Substitutions in a nanobody modelled against IbaG

The target is the acid stress protein IbaG from Buchnera aphidicola: MQLDKIQNTIKNQLNLKKVLISNHNNHFLITAIGNSFIGMNSLKRQKSIYKILMPYFLTKEIHAVQIQAYTVSEWDQKKFNEK

Starting nanobody, numbered sequentially like the target: QVQLVESGGGLVQPGGSLRLSCAASGSNFDDNPFGWYRQAPGKQRELVAHILDEDVTAYADSVKGRFTISRDNAKNTVYLQMNSLKPEDTAVYYCNEGRVTVSGNTLRVKLNPDSWGQGTQVTVSS

Structure prediction before any mutation:
Amino acid sequence: MQLDKIQNTIKNQLNLKKVLISNHNNHFLITAIGNSFIGMNSLKRQKSIYKILMPYFLTKEIHAVQIQAYTVSEWDQKKFNEK
Amino acid sequence: QVQLVESGGGLVQPGGSLRLSCAASGSNFDDNPFGWYRQAPGKQRELVAHILDEDVTAYADSVKGRFTISRDNAKNTVYLQMNSLKPEDTAVYYCNEGRVTVSGNTLRVKLNPDSWGQGTQVTVSS
């Protein structure tokens, strides 16, 4: 599994600033950050990412995913609050 | 306690069509993703079509453009419309229900490959 390829695919298709992926035993956590999400509720953002990931379920490279999606300002606020 | 019953298989000539049905009984049908899998003799079961909702679908390259997955939430049923069938499509077809959890800003999706119905046989032959 090439994580960099998946990161770039999501980032480019959705025109995002940043995509973070971690993998633990084919369970993937995806965090996507970008202002393309402005005006979209969380579920709509998450489904747009999931649609890109669906082929990897078909190849059995992914068994489960967790998806989080933020605008840039939402991400900056989250990082600030964690301090 | 969801039960999945596949039906609609049969013998069909190359180029023919079939529509498979997957009837689910139980709660939470509307929220859960589904997949159609197939298993030919001596081969591993493979996912050929996957649906999260009516706008979020994906297909294996071998069936893309020929197969369409859909769901009817009022009937708790998932369908696989199979067109332009080929001998290579011969297999037992299974549906499978995954799980979706939404908690806060997190969507979690998991497929459940350990829970299978009886399947329905599709045979494409002259």

All structures and binding outcomes described here come from computation rather than measurement.

1. The candidate changes I to V at position 51 in CDR2, where isoleucine only grazes target M54. Evaluated for its effect on predicted binding, the substitution is neutral. Valine makes the same marginal contact, so the missing methyl group probably contributes little. The starting design remains the parent sequence.

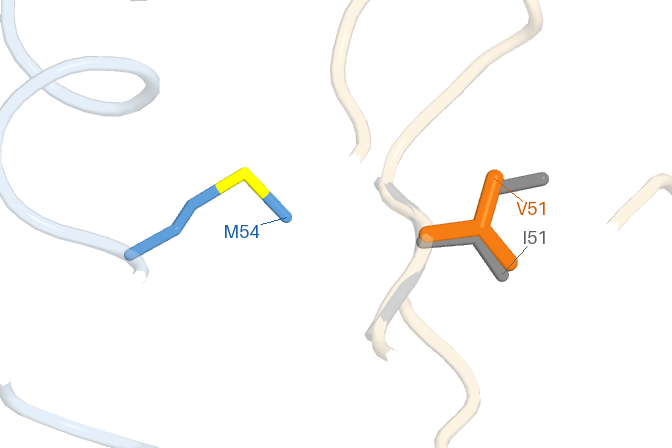
I to V at position 51 near target M54, with the old side chain gray, the new one orange and target residues blue. In every panel, a dashed line is a polar contact in that particular model; the text counts only contacts that most of the models share.

2. The candidate changes L to F at position 52 in CDR2, where leucine rests against target K47 and Y50. Predicted affinity improves over the parent sequence. Phenylalanine meets the same residues, and its flat ring may better cover the tyrosine and the lysine's hydrocarbon stem. F52 is carried forward.

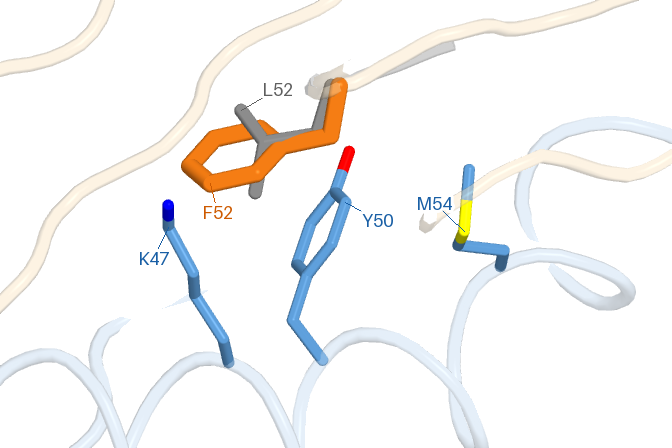
L to F at position 52, with target K47, Y50 and M54.

3. The candidate changes L to M at position 107 in CDR3, where leucine contacts target Q46 and I67 and forms a backbone hydrogen bond with the latter. The result is essentially unaltered binding in the model. Methionine keeps the bond and Q46 but trades side-chain contact with I67 for target Y50, apparently an even exchange. L107 stays.

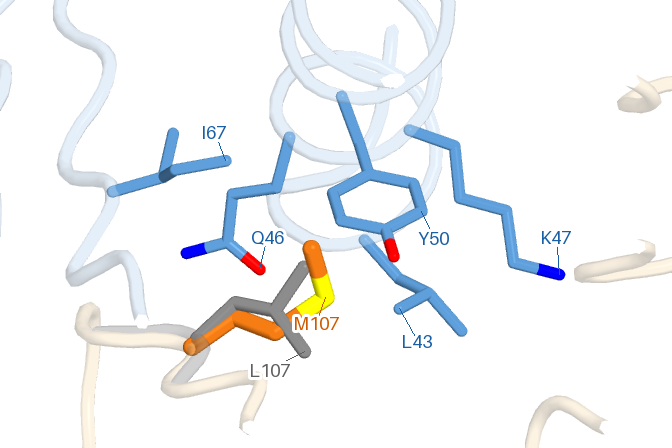
L to M at position 107, with target Q46, Y50 and I67.

4. The candidate changes N to K at position 105 in CDR3, which hydrogen-bonds to target S42, Q46 and A69. Under this variant, interaction with the target is expected to be unaffected. Lysine retains only the Q46 bond, while reaching target Y70 and forming a salt bridge with target E74. The lost bonds and the nearby positive charge of target R45 may cancel those gains. N105 stays.

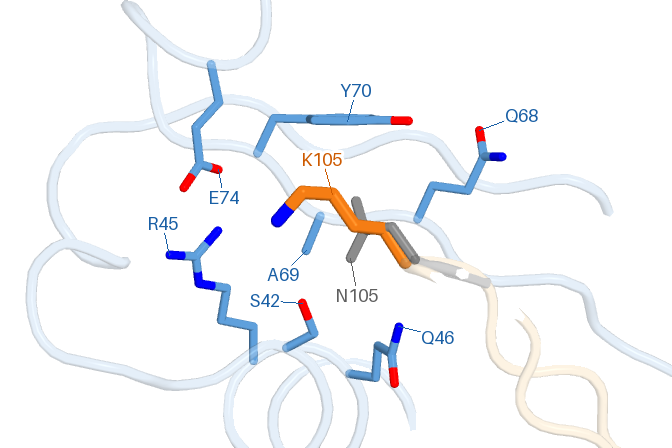
N to K at position 105, with target S42, R45, Y70 and E74.

5. The candidate changes K to R at position 110 in CDR3, which lies against target A64. The computed effect on binding is neutral. Arginine preserves both the charge and the contact without finding a new partner, and K110 is retained.

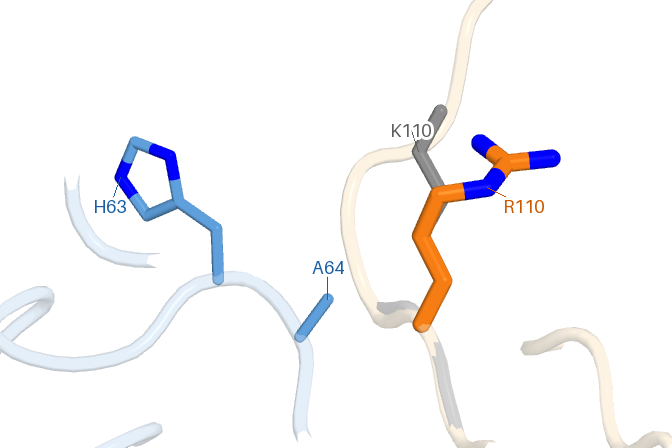
K to R at position 110, with target H63 and A64.

6. The candidate changes F to L at position 52 and G to A at position 98 in CDR3. F52 contacts target K47 and Y50, whereas G98 has no stable partner. Predicted affinity declines from the parent sequence. Leucine meets target Y50 and M54, A98 makes no lasting contact, and binder R45 loses its backbone hydrogen bond to target K60. Undoing the earlier gain at 52 could explain the decline, although alanine may contribute. Neither substitution is kept.

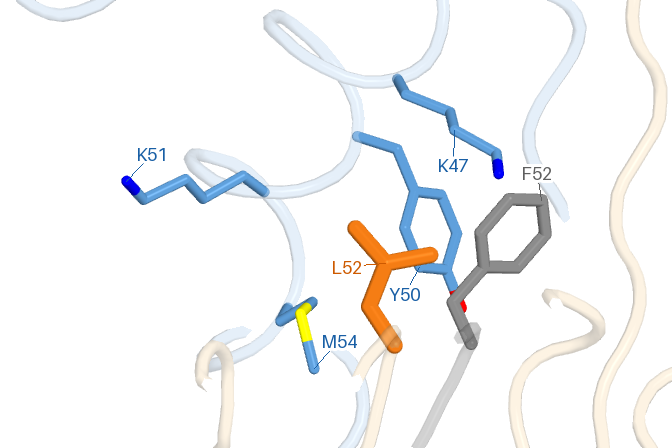
F to L at position 52, with target K47, Y50 and M54.

7. The candidate changes V to L at position 56 in CDR2, where valine touches target K51 and M54. This produces tighter predicted binding. Leucine keeps both contacts and extends to target K47, probably burying more of the nonpolar surface offered by the methionine and lysine stems. L56 joins the parent sequence.

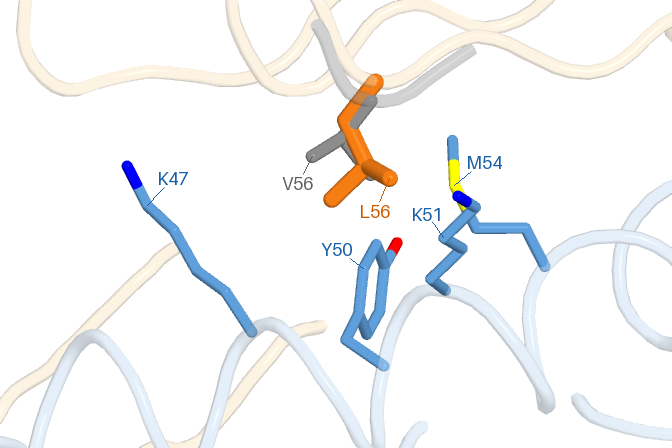
V to L at position 56, with target K47, K51 and M54.

8. The candidate changes E to S at position 54 in CDR2 and V to M at position 109 in CDR3. E54 has no consistent contact, while V109 sits against target Y50 and V65 and pairs with the V65 backbone. Interaction with the target is predicted to be strongly disfavoured. S54 finds no partner, and methionine keeps the backbone bond but shifts its side chain from V65 to target F57. Compact, strand-favouring valine may fit better here, though removing negative charge near a lysine-rich helix could also matter. Both substitutions are dropped.

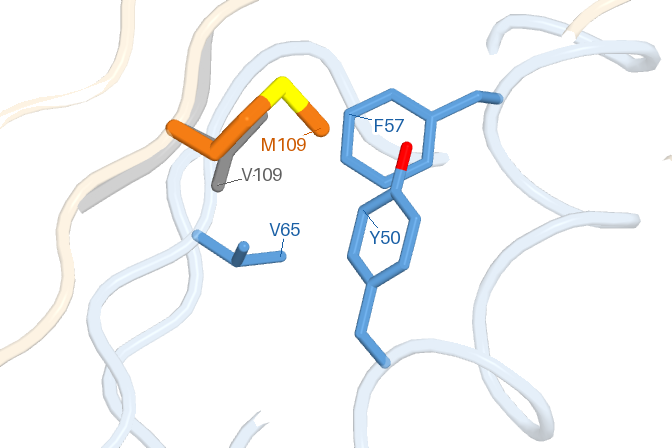
V to M at position 109, with target Y50, F57 and V65.

9. The candidate changes L to D at position 56 and R to T at position 108 in CDR3. L56 contacts target K47, K51 and M54, and R108 lies along target Q66 and hydrogen-bonds to it. The computed effect on binding is unfavourable. Aspartate forms a salt bridge with K51 but loses K47, threonine touches Q66 without the bond, and binder F52 gains contact with M54. The salt bridge may not repay the lost nonpolar coverage, but the substitutions' effects cannot be separated. The parent sequence stands.

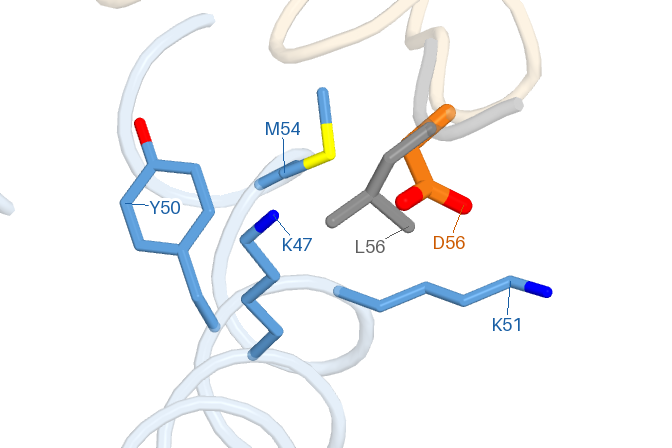
L to D at position 56, with target K47, K51 and M54.

10. The candidate changes L to V at position 107, which in the current parent sequence touches target Q46 and pairs with the target I67 backbone. Modelled affinity falls. Valine keeps both interactions and adds target S42 and L43, but its neighbours rearrange. Binder G104 bonds to S42, binder N105 exchanges its S42 and Q46 bonds for contacts with target A69 and Y70, and binder V109 loses side-chain contact with target V65. The shorter side chain seems to seat the loop less well than leucine or methionine. L107 is retained.

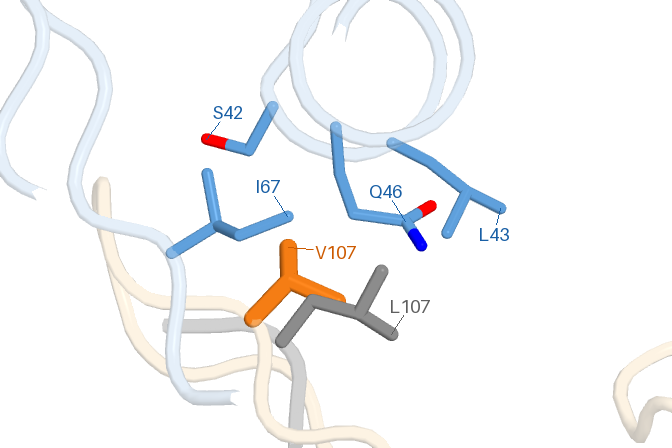
L to V at position 107, with target S42, L43, Q46 and I67.

11. The candidate changes D to L at position 53 in CDR2 and R to H at position 108. D53 forms a salt bridge with target K47, and R108 hydrogen-bonds to target Q66. The pair leaves predicted binding about the same. Both new residues touch the old partners without those polar bonds, and binder F52 loses contact with K47. Binder D55 takes over the salt bridge, which may compensate. Neither substitution is adopted.

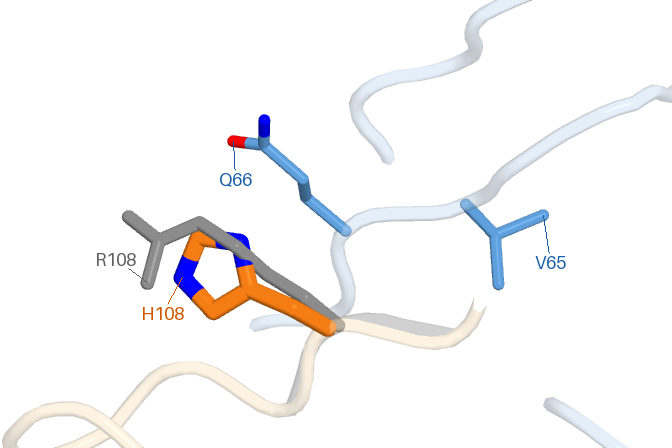
R to H at position 108, with target V65 and Q66.

12. The candidate changes H to K at position 50 in CDR2, where histidine hydrogen-bonds to target Y50 and contacts target M54. Under this variant, interaction is expected to be much weaker. Lysine keeps M54 but loses the hydrogen bond. Although binder N105 gains target Y70, binder R45, L47 and V109 lose contacts with target K60, F57 and V65, respectively. A flexible, charged side chain in this largely nonpolar patch probably unsettles the wider interface. H50 stays.

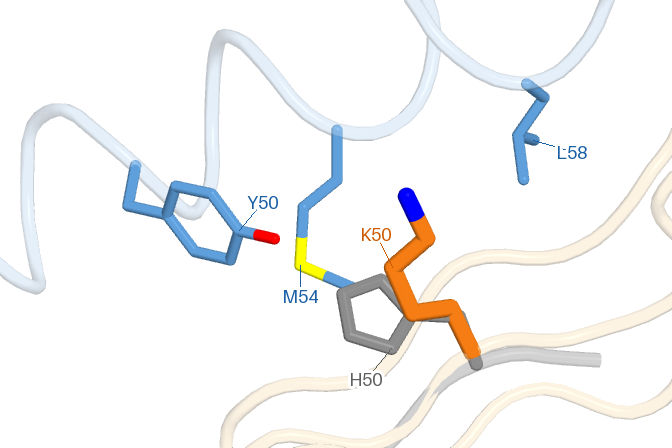
H to K at position 50, with target Y50, M54 and L58.

13. The candidate changes D to E at position 55 in CDR2, which has no persistent target contact in the parent sequence. The predicted effect on binding is neutral. Glutamate keeps the charge and likewise finds no partner, so its extra length appears irrelevant. D55 stays.

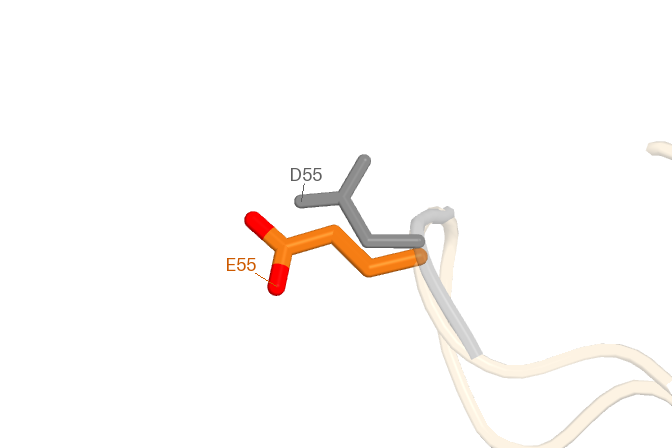
D to E at position 55, with no target residue close enough to be drawn.

14. The candidate again changes L to M at position 107, now alongside binder L56, with leucine contacting target Q46 and the I67 backbone. Computed affinity shows no real departure from the parent sequence. Methionine preserves these interactions and again reaches target Y50, suggesting that either long nonpolar side chain fits. L107 remains.

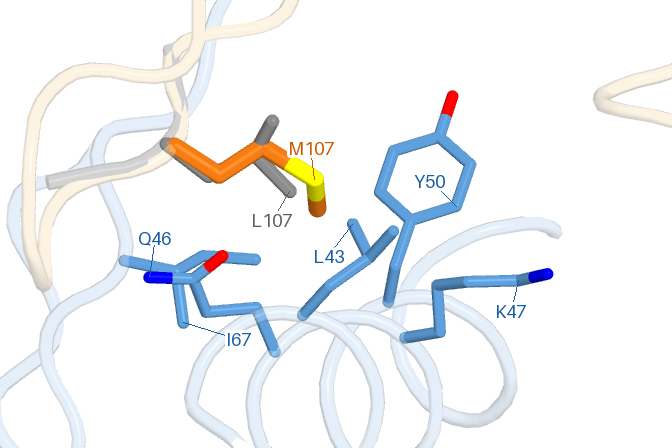
L to M at position 107, with target Q46, Y50 and I67.

15. The candidate changes P to A at position 33 in CDR1 and P to L at position 113 in CDR3. Neither proline engages the target consistently. Together the substitutions produce tighter binding in the model. A33 makes no lasting contact, but L113 and neighbouring binder L111 now lie against target H63, and binder Q44 hydrogen-bonds to target K60. Covering H63 plausibly helps, although removing either proline could also let the loops settle differently. Both substitutions are carried forward.

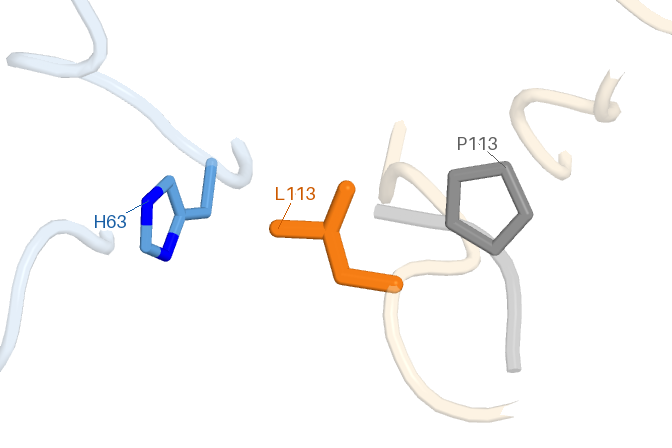
P to L at position 113, with target H63.

16. The candidate changes F to W at position 34 in CDR1 and F to L at position 52. F34 has no stable target contact, while F52 touches target K47 and Y50. Interaction is predicted to be largely unaffected. W34 gains no partner, and leucine keeps both contacts. Phenylalanine's earlier advantage may depend on the surrounding sequence, or tryptophan may offset its loss; the contacts do not say which. The parent sequence is retained.

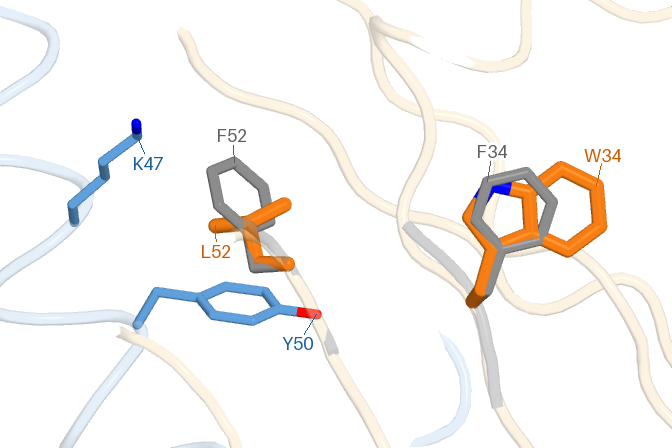
F to L at position 52 and F to W at position 34, with target K47 and Y50.

The best design is candidate 15, which carries A33, F52, L56 and L113 and has a confidently modelled interface. Its predicted binding is far better than that of the starting nanobody: QVQLVESGGGLVQPGGSLRLSCAASGSNFDDNAFGWYRQAPGKQRELVAHIFDEDLTAYADSVKGRFTISRDNAKNTVYLQMNSLKPEDTAVYYCNEGRVTVSGNTLRVKLNLDSWGQGTQVTVSS

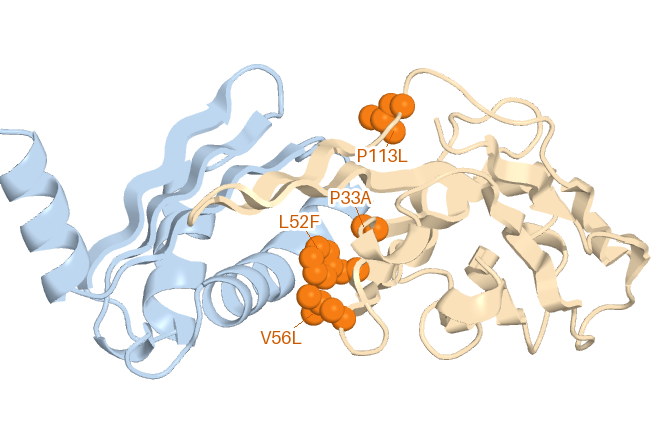
The final complex, with the target pale blue, the binder pale orange and side chains that differ from the start as orange spheres.

Against IbaG, the predictions favour a binder that pairs with an exposed strand and covers the adjacent helical surface. Binder positions 107, 109 and 111 form backbone hydrogen bonds with target I67, V65 and H63. Their side chains are nonpolar: leucine or methionine suits 107, while the best design keeps valine at 109 and leucine at 111. Leucine at 113, introduced with alanine at 33, adds coverage of H63.

On the helical surface, the models favour histidine at binder position 50 to bond with target Y50, phenylalanine or in some contexts leucine at 52, and leucine at 56 against target K47, K51 and M54. Binder framework residue L47, never varied, covers target F57 and L58. Polar contacts from binder positions 53, 105 and 108 appear more replaceable, and conservative substitutions at 51, 55 and 110 gain nothing.

The clearest choices to avoid are lysine at binder position 50 and valine at 107. Methionine at 109 and aspartate at 56 are also suspect, although each was tested only alongside another substitution.